# A nanobody against a ribonuclease P protein

A lysine sits at the heart of this site, surrounded by acidic side chains and a leucine from the binder. It belongs to the target, the protein component of ribonuclease P from an unclassified Spirochaetota bacterium. The binder is a 126-residue nanobody. All structures and outcomes here come from computational prediction, and none has been confirmed by experiment.

Target sequence: MKRVYSLKGKKSYSKVFVKGRKKKGKGVVVFVLKDNTIEETDNQGNIKKIKVGISISKKIGKANKRNLLKRRVRSICHELLNDMNDGLSVIVKPYPESLYMSYSELKSDIEGLFRYTGVINEKS

Starting nanobody: QVQLVESGGGLVQAGGSLRLSCAVSGRIQSNYYIGWFRQAPGKEREFVATIYWGDGSTLYADSVKGRFTISRDTAKNMVFLQMNSLKIEDTALYYCAVDRLNFDEPSPNAAEYDYWGQGTQVTVSS

Backbone model:
């Protein structure tokens, strides 16, 4: 996922956690905050007004497991980025259960949450 | 993105009934909530009712519960507000609005609604 679409900074994460709405899945919880002030440009010059953050608790496991999980979640969010709706700040926060999920199971969980909440539109 | 056009407002005597319509153009996602807010002069915009496009489940403000009914017609892309037993305090500009995000409970908070119509005036006289 390009750094320009990554949610950055302690204040930005705190705002989404405090003011956002959340939905729990099997292995992650997703927080979503509406933010029409986001301005980002992709490589083709299109404006995509979205930020995506990943929050992994130290309680989830050791650093190598947390880093692997973070890479997996980042990769999944990158695959879904072009389908995401504008004007959103989104945090994906894994539970410990996500360590025992396959990549495809984790992607299905995240994608399902995104479609349920409206981060991504339903398939037509 | 959708566009919303309200209609059906007017002047009605207290105790009367009125039906508002909201025509929704564009692609409606099943996870949308489409609802009604109202604003009387000098007051903040107030939640009235909302309906989940996916299954038709509803939430009402306490002040209208039992008197107002929100409904949808998915074939015509319409949302309706049937207003019965109207009171003078129901006088307001009524707005149709969309929340494009679905969480386990609908939001009565106007700040969570993304798309808004221009409103239709309802005036209740004694």
């Amino acid at each position: 996922m390009k750094r320009v679409y990554s949610l950055k900074g302690k204040k930005s994460y705190s705002k989404v956690f405090v003011k956002g709405r959340k939905k729990k899945g099997k292995g992650v919880v997703v927080f979503v905050l509406k933010d029409n002030t986001i301005e980002e440009t992709d490589n083709q010059g299109n404006i995509k007004k979205i930020k995506v953050g990943i929050s992994i608790s130290k309680k989830i496991g050791k650093a190598n497991k947390r880093n692997l999980l973070k890479r997996r979640v980042r990769s999944i969010c990158h695959e879904l980025l072009n389908d995401m709706n504008d004007g959103l700040s989104v945090i994906v926060k894994p539970y410990p259960e996500s360590l025992y999920m396959s990549y495809s199971e984790l992607k299905s969980d995240i994608e399902g949450l995104f479609r349920y909440t409206g981060v991504i539109n339903e398939k037509s | 993105q959708v566009q919303l056009v309200e209609s059906g407002g007017g002047l009605v005597q207290a105790g009367g009934s009125l039906r508002l319509s909201c025509a929704v153009s564009g692609r409606i996602q099943s996870n949308y909530y489409i609802g009604w807010f109202r604003q009387a002069p000098g007051k903040e915009r107030e939640f009235v009712a909302t309906i989940y496009w996916g299954d038709g489940s509803t939430l009402y403000a306490d002040s209208v519960k039992g008197r107002f009914t929100i409904s949808r017609d998915t074939a015509k892309n319409m949302v309706f507000l049937q207003m019965n037993s109207l009171k003078i305090e129901d006088t307001a500009l009524y707005y149709c609005a969309v929340d494009r995000l679905n969480f386990d409970e609908p939001s009565p908070n106007a700040a969570e609604y993304d798309y808004w119509g221009q409103g239709t005036q309802v005036t209740v006289s004694s």

Residues are numbered sequentially along each chain, without an antibody scheme. In the binder's CDR3 loop, D99, D104, E112 and D114 form salt bridges with a basic patch made of target R21, K23 and K34, while binder L101 and F103 pack around target V32. CDR1 lies along the target's C-terminal stretch. Each variant is made from, and compared with, the best design so far, called the parent sequence.

## The C-terminal stretch and the basic patch

Q29L, in CDR1, comes out far behind in the prediction. The glutamine rests against target N121 and E122 and hydrogen-bonds to the E122 backbone, whereas the variant has no reliable bound arrangement. Leucine is similar in size but cannot make that bond, which suggests that polarity matters here.

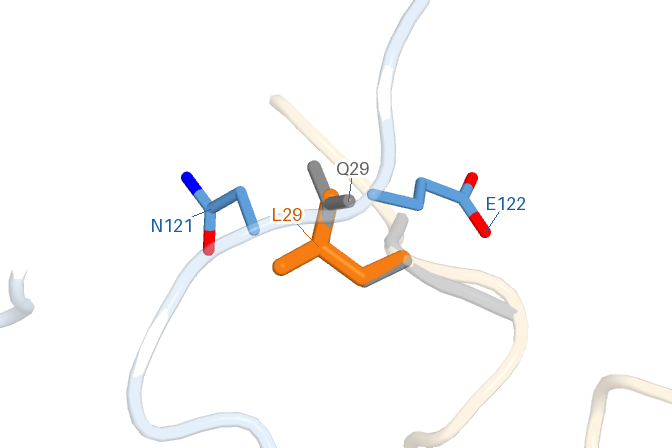
Q29L laid onto the parent's pose, with the old side chain gray, the new one orange and target N121 and E122 blue. Dashes in these pictures mark polar contacts in a single prediction; the description keeps to bonds found in a majority of the models.

D114F, in CDR3, is predicted to weaken binding greatly. The aspartate lies against target K34 and pairs with its charge. With phenylalanine the binder's placement becomes uncertain, probably because a neutral ring cannot stand in for the salt bridge.

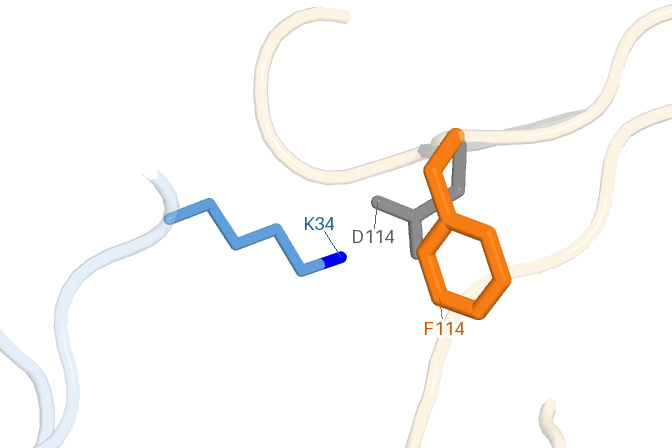
D114F beside target K34, superimposed on the parent's pose.

With Y33F in CDR1 and D99L and L101F in CDR3, the modelled interface deteriorates sharply. Binder Y33 has no consistent target contact, but D99 forms salt bridges with target R21 and K34, and L101 nestles among target V32, K34, L88 and G118. No dependable complex emerges. Lost charge and crowding are both plausible causes, which this variant cannot separate.

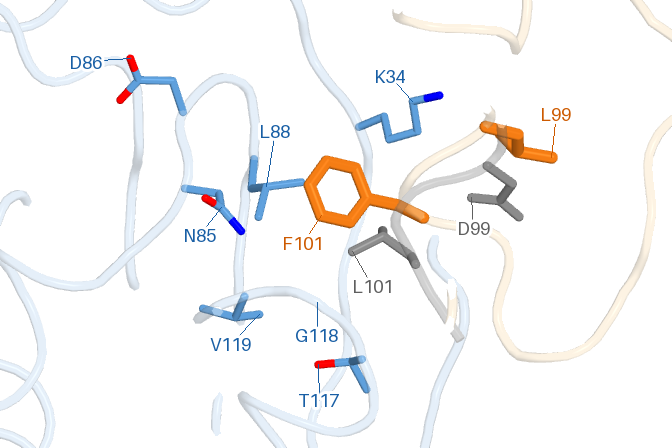
L101F and D99L near target K34, D86, L88 and G118.

The combination of S30M, F103Q and E112Y is strongly disfavored by the calculation. In the parent sequence, S30 hydrogen-bonds to target E122, the F103 ring lies across target R21, K22, K23, V32 and T117, and E112 pairs with target R21. A hydroxyl, a well-packed ring and a charge are replaced together, so the resulting uncertain docking cannot be blamed on any one.

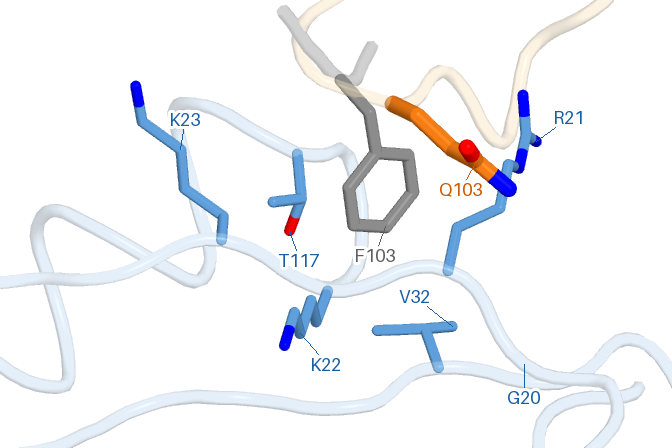
F103Q on the parent's pose, with target R21, K22, K23, V32 and T117.

Q29S, D99L and R100Y together also fall far behind in the prediction. Serine shortens the reach toward target E122, leucine removes the charge facing target R21 and K34, and tyrosine replaces an arginine that hydrogen-bonds to the target D86 backbone. The new contacts cannot be read reliably. D99L again comes under suspicion, though it is not isolated.

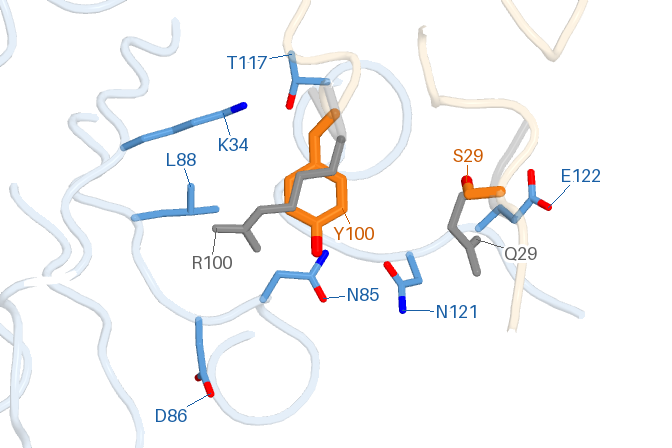
R100Y and Q29S on the parent's pose, near target N85, D86, N121 and E122.

For N31L, in CDR1, binding is predicted to weaken markedly. The asparagine hydrogen-bonds to the backbone of target T117, and with leucine the binder finds no well-defined position. A hydrocarbon side chain probably leaves that exposed backbone without a polar partner.

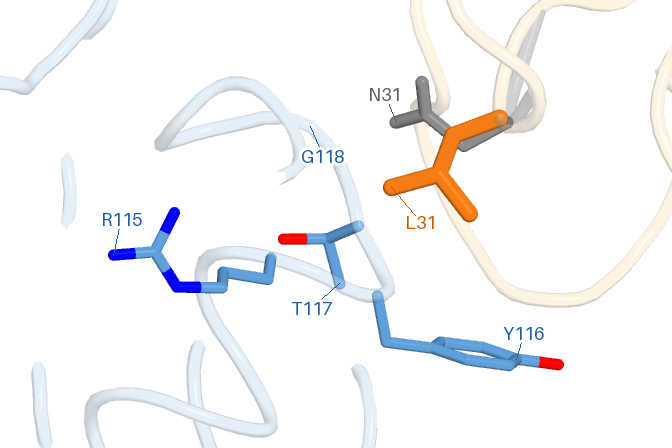
N31L overlaid on the parent's pose beside target R115 through G118.

## Along the CDR3 loop

With N109S, the modelled interface improves. Neither asparagine nor serine touches the target consistently, so direct contacts do not explain the gain, although an effect on loop shape is possible. S109 joins the parent sequence.

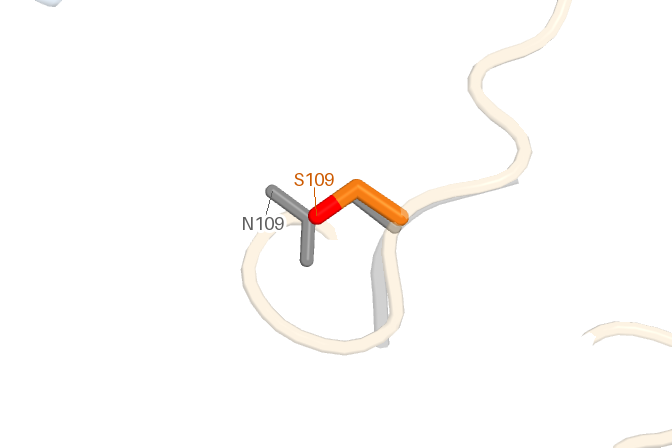
N109S, with no target residue near enough to be drawn.

N102L is heavily disfavored by the calculation. The asparagine leans on target Y116, and its backbone hydrogen-bonds to that of target T117. Leucine could in principle keep the backbone bond, yet the variant docks without confidence, pointing to a role for the side chain itself.

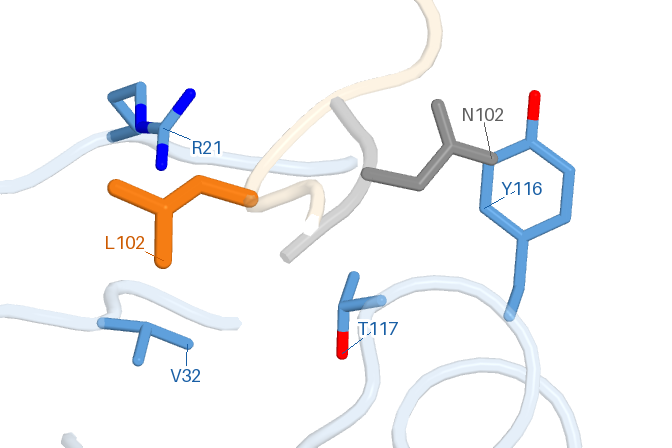
N102L on the parent's pose, with target R21, V32, Y116 and T117.

N102H comes out ahead in the prediction. Histidine keeps the packing against target Y116 and the backbone pairing with T117, and adds a hydrogen bond to the Y116 backbone. Its flat, polar ring seems to suit a place that offers both packing and exposed peptide groups. H102 is carried forward alongside S109.

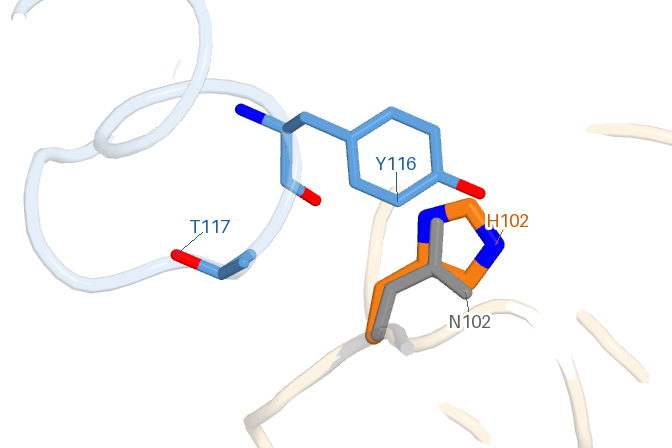
N102H beside target Y116 and T117.

When D99N, H102L and F103W are combined, the modelled interface deteriorates severely. Asparagine neutralizes the partner of target R21 and K34, leucine cannot make histidine's bond to target Y116, and tryptophan needs more room near target V32. No trustworthy arrangement results. Leucine at 102 already fares poorly alone, so this says little about the other replacements.

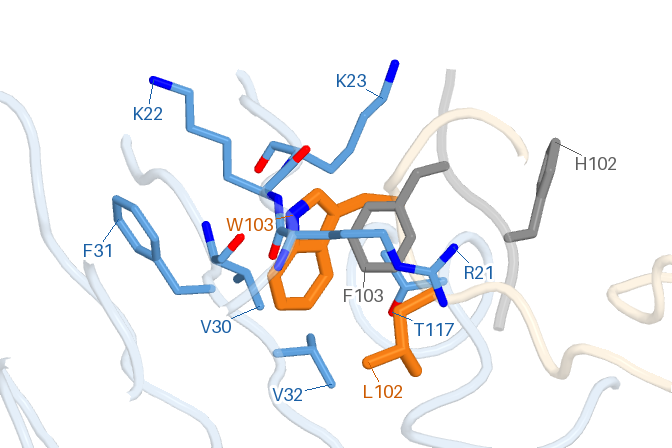
F103W and H102L on the parent's pose, near target R21, K23, V32 and T117.

L101P is predicted to weaken binding substantially. Leucine fills the space between target V32, L88, G118 and K34, while the proline variant cannot be placed with confidence. Proline both offers less hydrophobic reach and restricts the backbone, and either could disturb this part of CDR3.

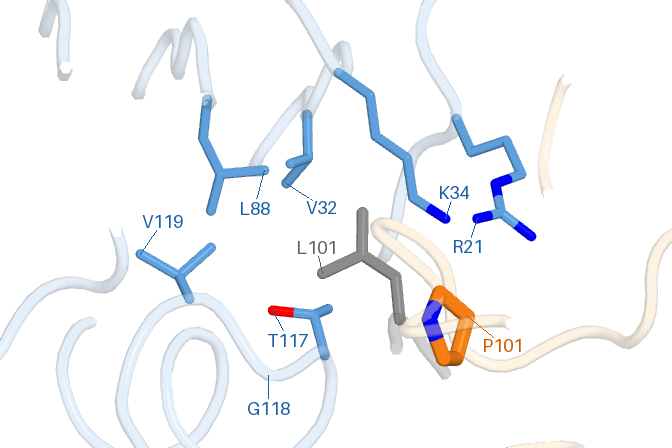
L101P overlaid on the parent's pose among target V32, K34, L88 and G118.

H102V lands far behind in the prediction. Valine has neither the ring that lies against target Y116 nor a side-chain hydrogen bond donor, and the docking becomes unreliable. Taken with leucine, it suggests that this position needs polarity, which asparagine and histidine both supply.

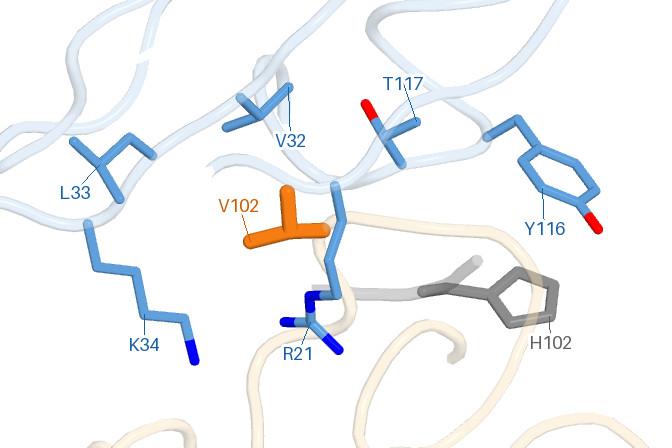
H102V on the parent's pose, with target V32, K34, Y116 and T117.

D104Y is strongly disfavored by the calculation. The aspartate forms a salt bridge with target K23 and a hydrogen bond with target Y116. Tyrosine yields no convincing complex, plausibly because a bulky neutral ring replaces a compact charge.

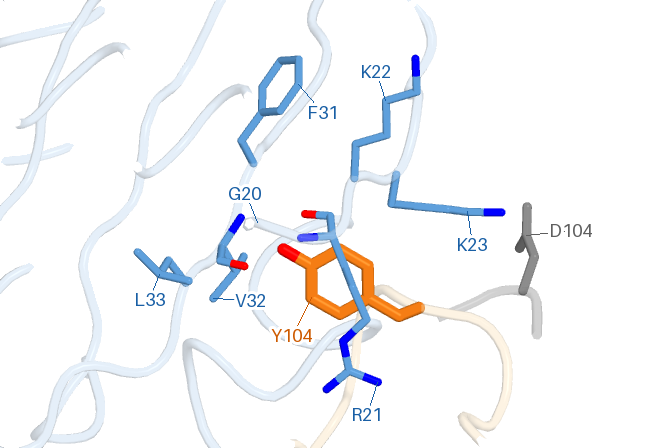
D104Y superimposed on the parent's pose near target R21, K22, K23 and V32.

## CDR1 and the target's exposed backbone

Q29N in CDR1, with P108V and A111D in CDR3, is predicted to strengthen binding. In the current parent sequence, Q29 simply rests on target N121, whereas N29 hydrogen-bonds to it. Binder N31 also gains hydrogen bonds to the backbone of target R115 and Y116 and packs against G118, while binder S30 loses a hydrogen bond to target E122. Positions 108 and 111 make no lasting target contact before or after. CDR1 appears to settle differently, but no single replacement can take the credit. All three enter the parent sequence.

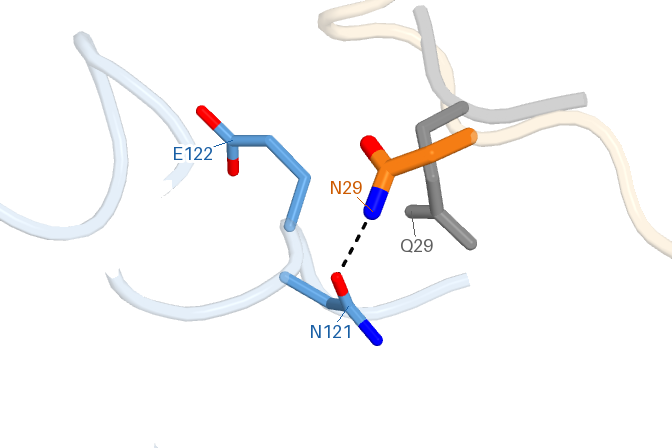
Q29N beside target N121 and E122.

N29D comes out behind in the prediction. Aspartate still touches target N121, but hydrogen-bonds to the E122 backbone instead. Losing the amide's donor group and bringing a negative charge near the acidic E122 may outweigh that new bond.

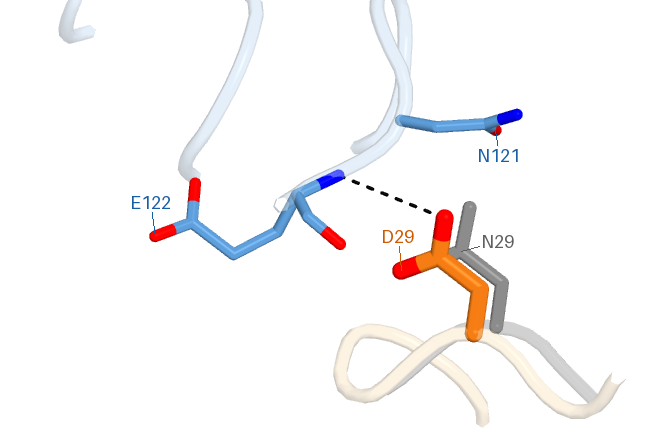
N29D with target N121 and E122.

With N31D, the modelled interface deteriorates greatly. The asparagine bonds to the backbone of target R115 and Y116, and the aspartate variant has no settled placement. Because their shapes are nearly identical, the likely explanation is chemical: an amide can donate hydrogen bonds to backbone carbonyls, while neither aspartate nor the earlier leucine can.

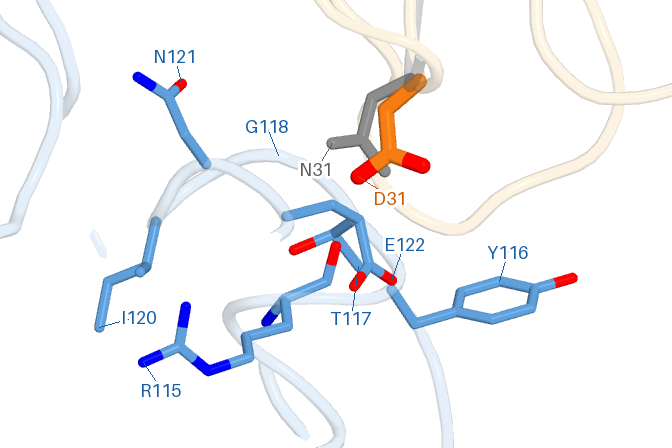
N31D on the parent's pose, near target R115, Y116, T117 and G118.

## The acidic side chains of CDR3

D104K is predicted to weaken binding by a wide margin. The salt bridge with target K23 disappears, and the new lysine pairs with target E122, also meeting target Y116 through packing and a backbone bond. Other contacts shift too: binder R100 reaches target K34 and N36, H102 bonds to the backbone of target G118, and N31 loses its hold on target R115, Y116 and G118. Reversing the charge seems to displace the loops, and the new contacts do not compensate.

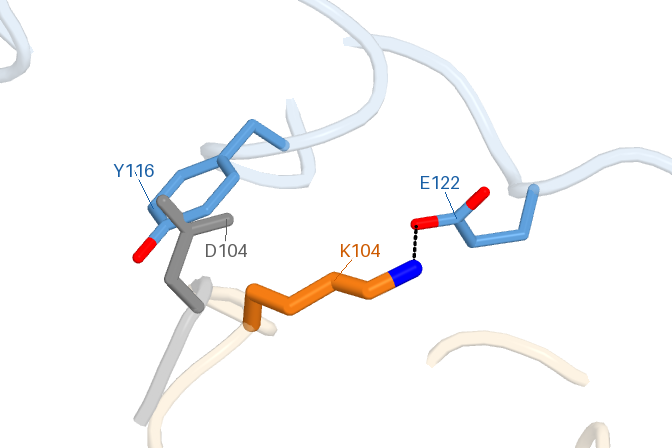
D104K with target Y116 and E122, the parent laid onto the variant's pose.

E112Y, now on its own, finishes far behind in the prediction. Tyrosine preserves the packing against target R21 and the backbone hydrogen bond to target K34, but loses the salt bridge with R21. Elsewhere, binder L101 gains contact with R21, and binder N31 loses contact with target G118. With so much retained, the missing charge is the likeliest cause.

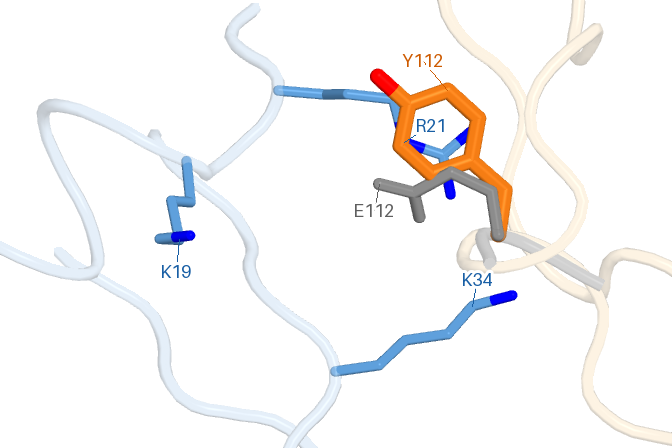
E112Y beside target K19, R21 and K34.

## The whole interface

The best design carries Q29N, N102H, P108V, N109S and A111D. It comes out far ahead of the starting nanobody in the prediction, and its interface is modelled with confidence.

Final nanobody: QVQLVESGGGLVQAGGSLRLSCAVSGRINSNYYIGWFRQAPGKEREFVATIYWGDGSTLYADSVKGRFTISRDTAKNMVFLQMNSLKIEDTALYYCAVDRLHFDEPSVSADEYDYWGQGTQVTVSS

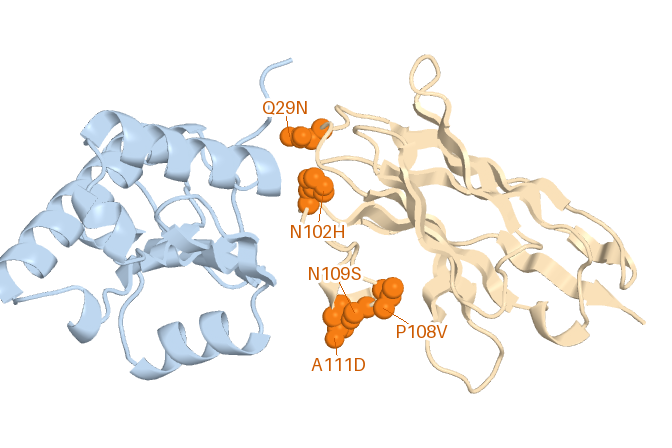
The final complex, with the target pale blue, the binder pale orange and side chains that differ from the start as orange spheres.

The predictions favor a CDR3 that meets target R21, K23 and K34 with acidic side chains. Single replacements support this at binder D104, E112 and D114, while the case for D99 rests on its contacts and on combined changes. Beside these charges, the favored design packs L101 and F103 around target V32, although F103 is never changed alone.

Along the target's C-terminal stretch, the calculation prefers polar side chains that can donate hydrogen bonds: histidine at binder position 102, asparagine at 31 and a neutral amide at 29. S109 is favored without a direct contact, and V108 and D111 are supported only in company with N29. The replacements to avoid are aliphatic side chains at 29, 31 or 102, aspartate at 29 or 31, proline at 101, and aromatic or positive residues in place of the acids facing the basic patch.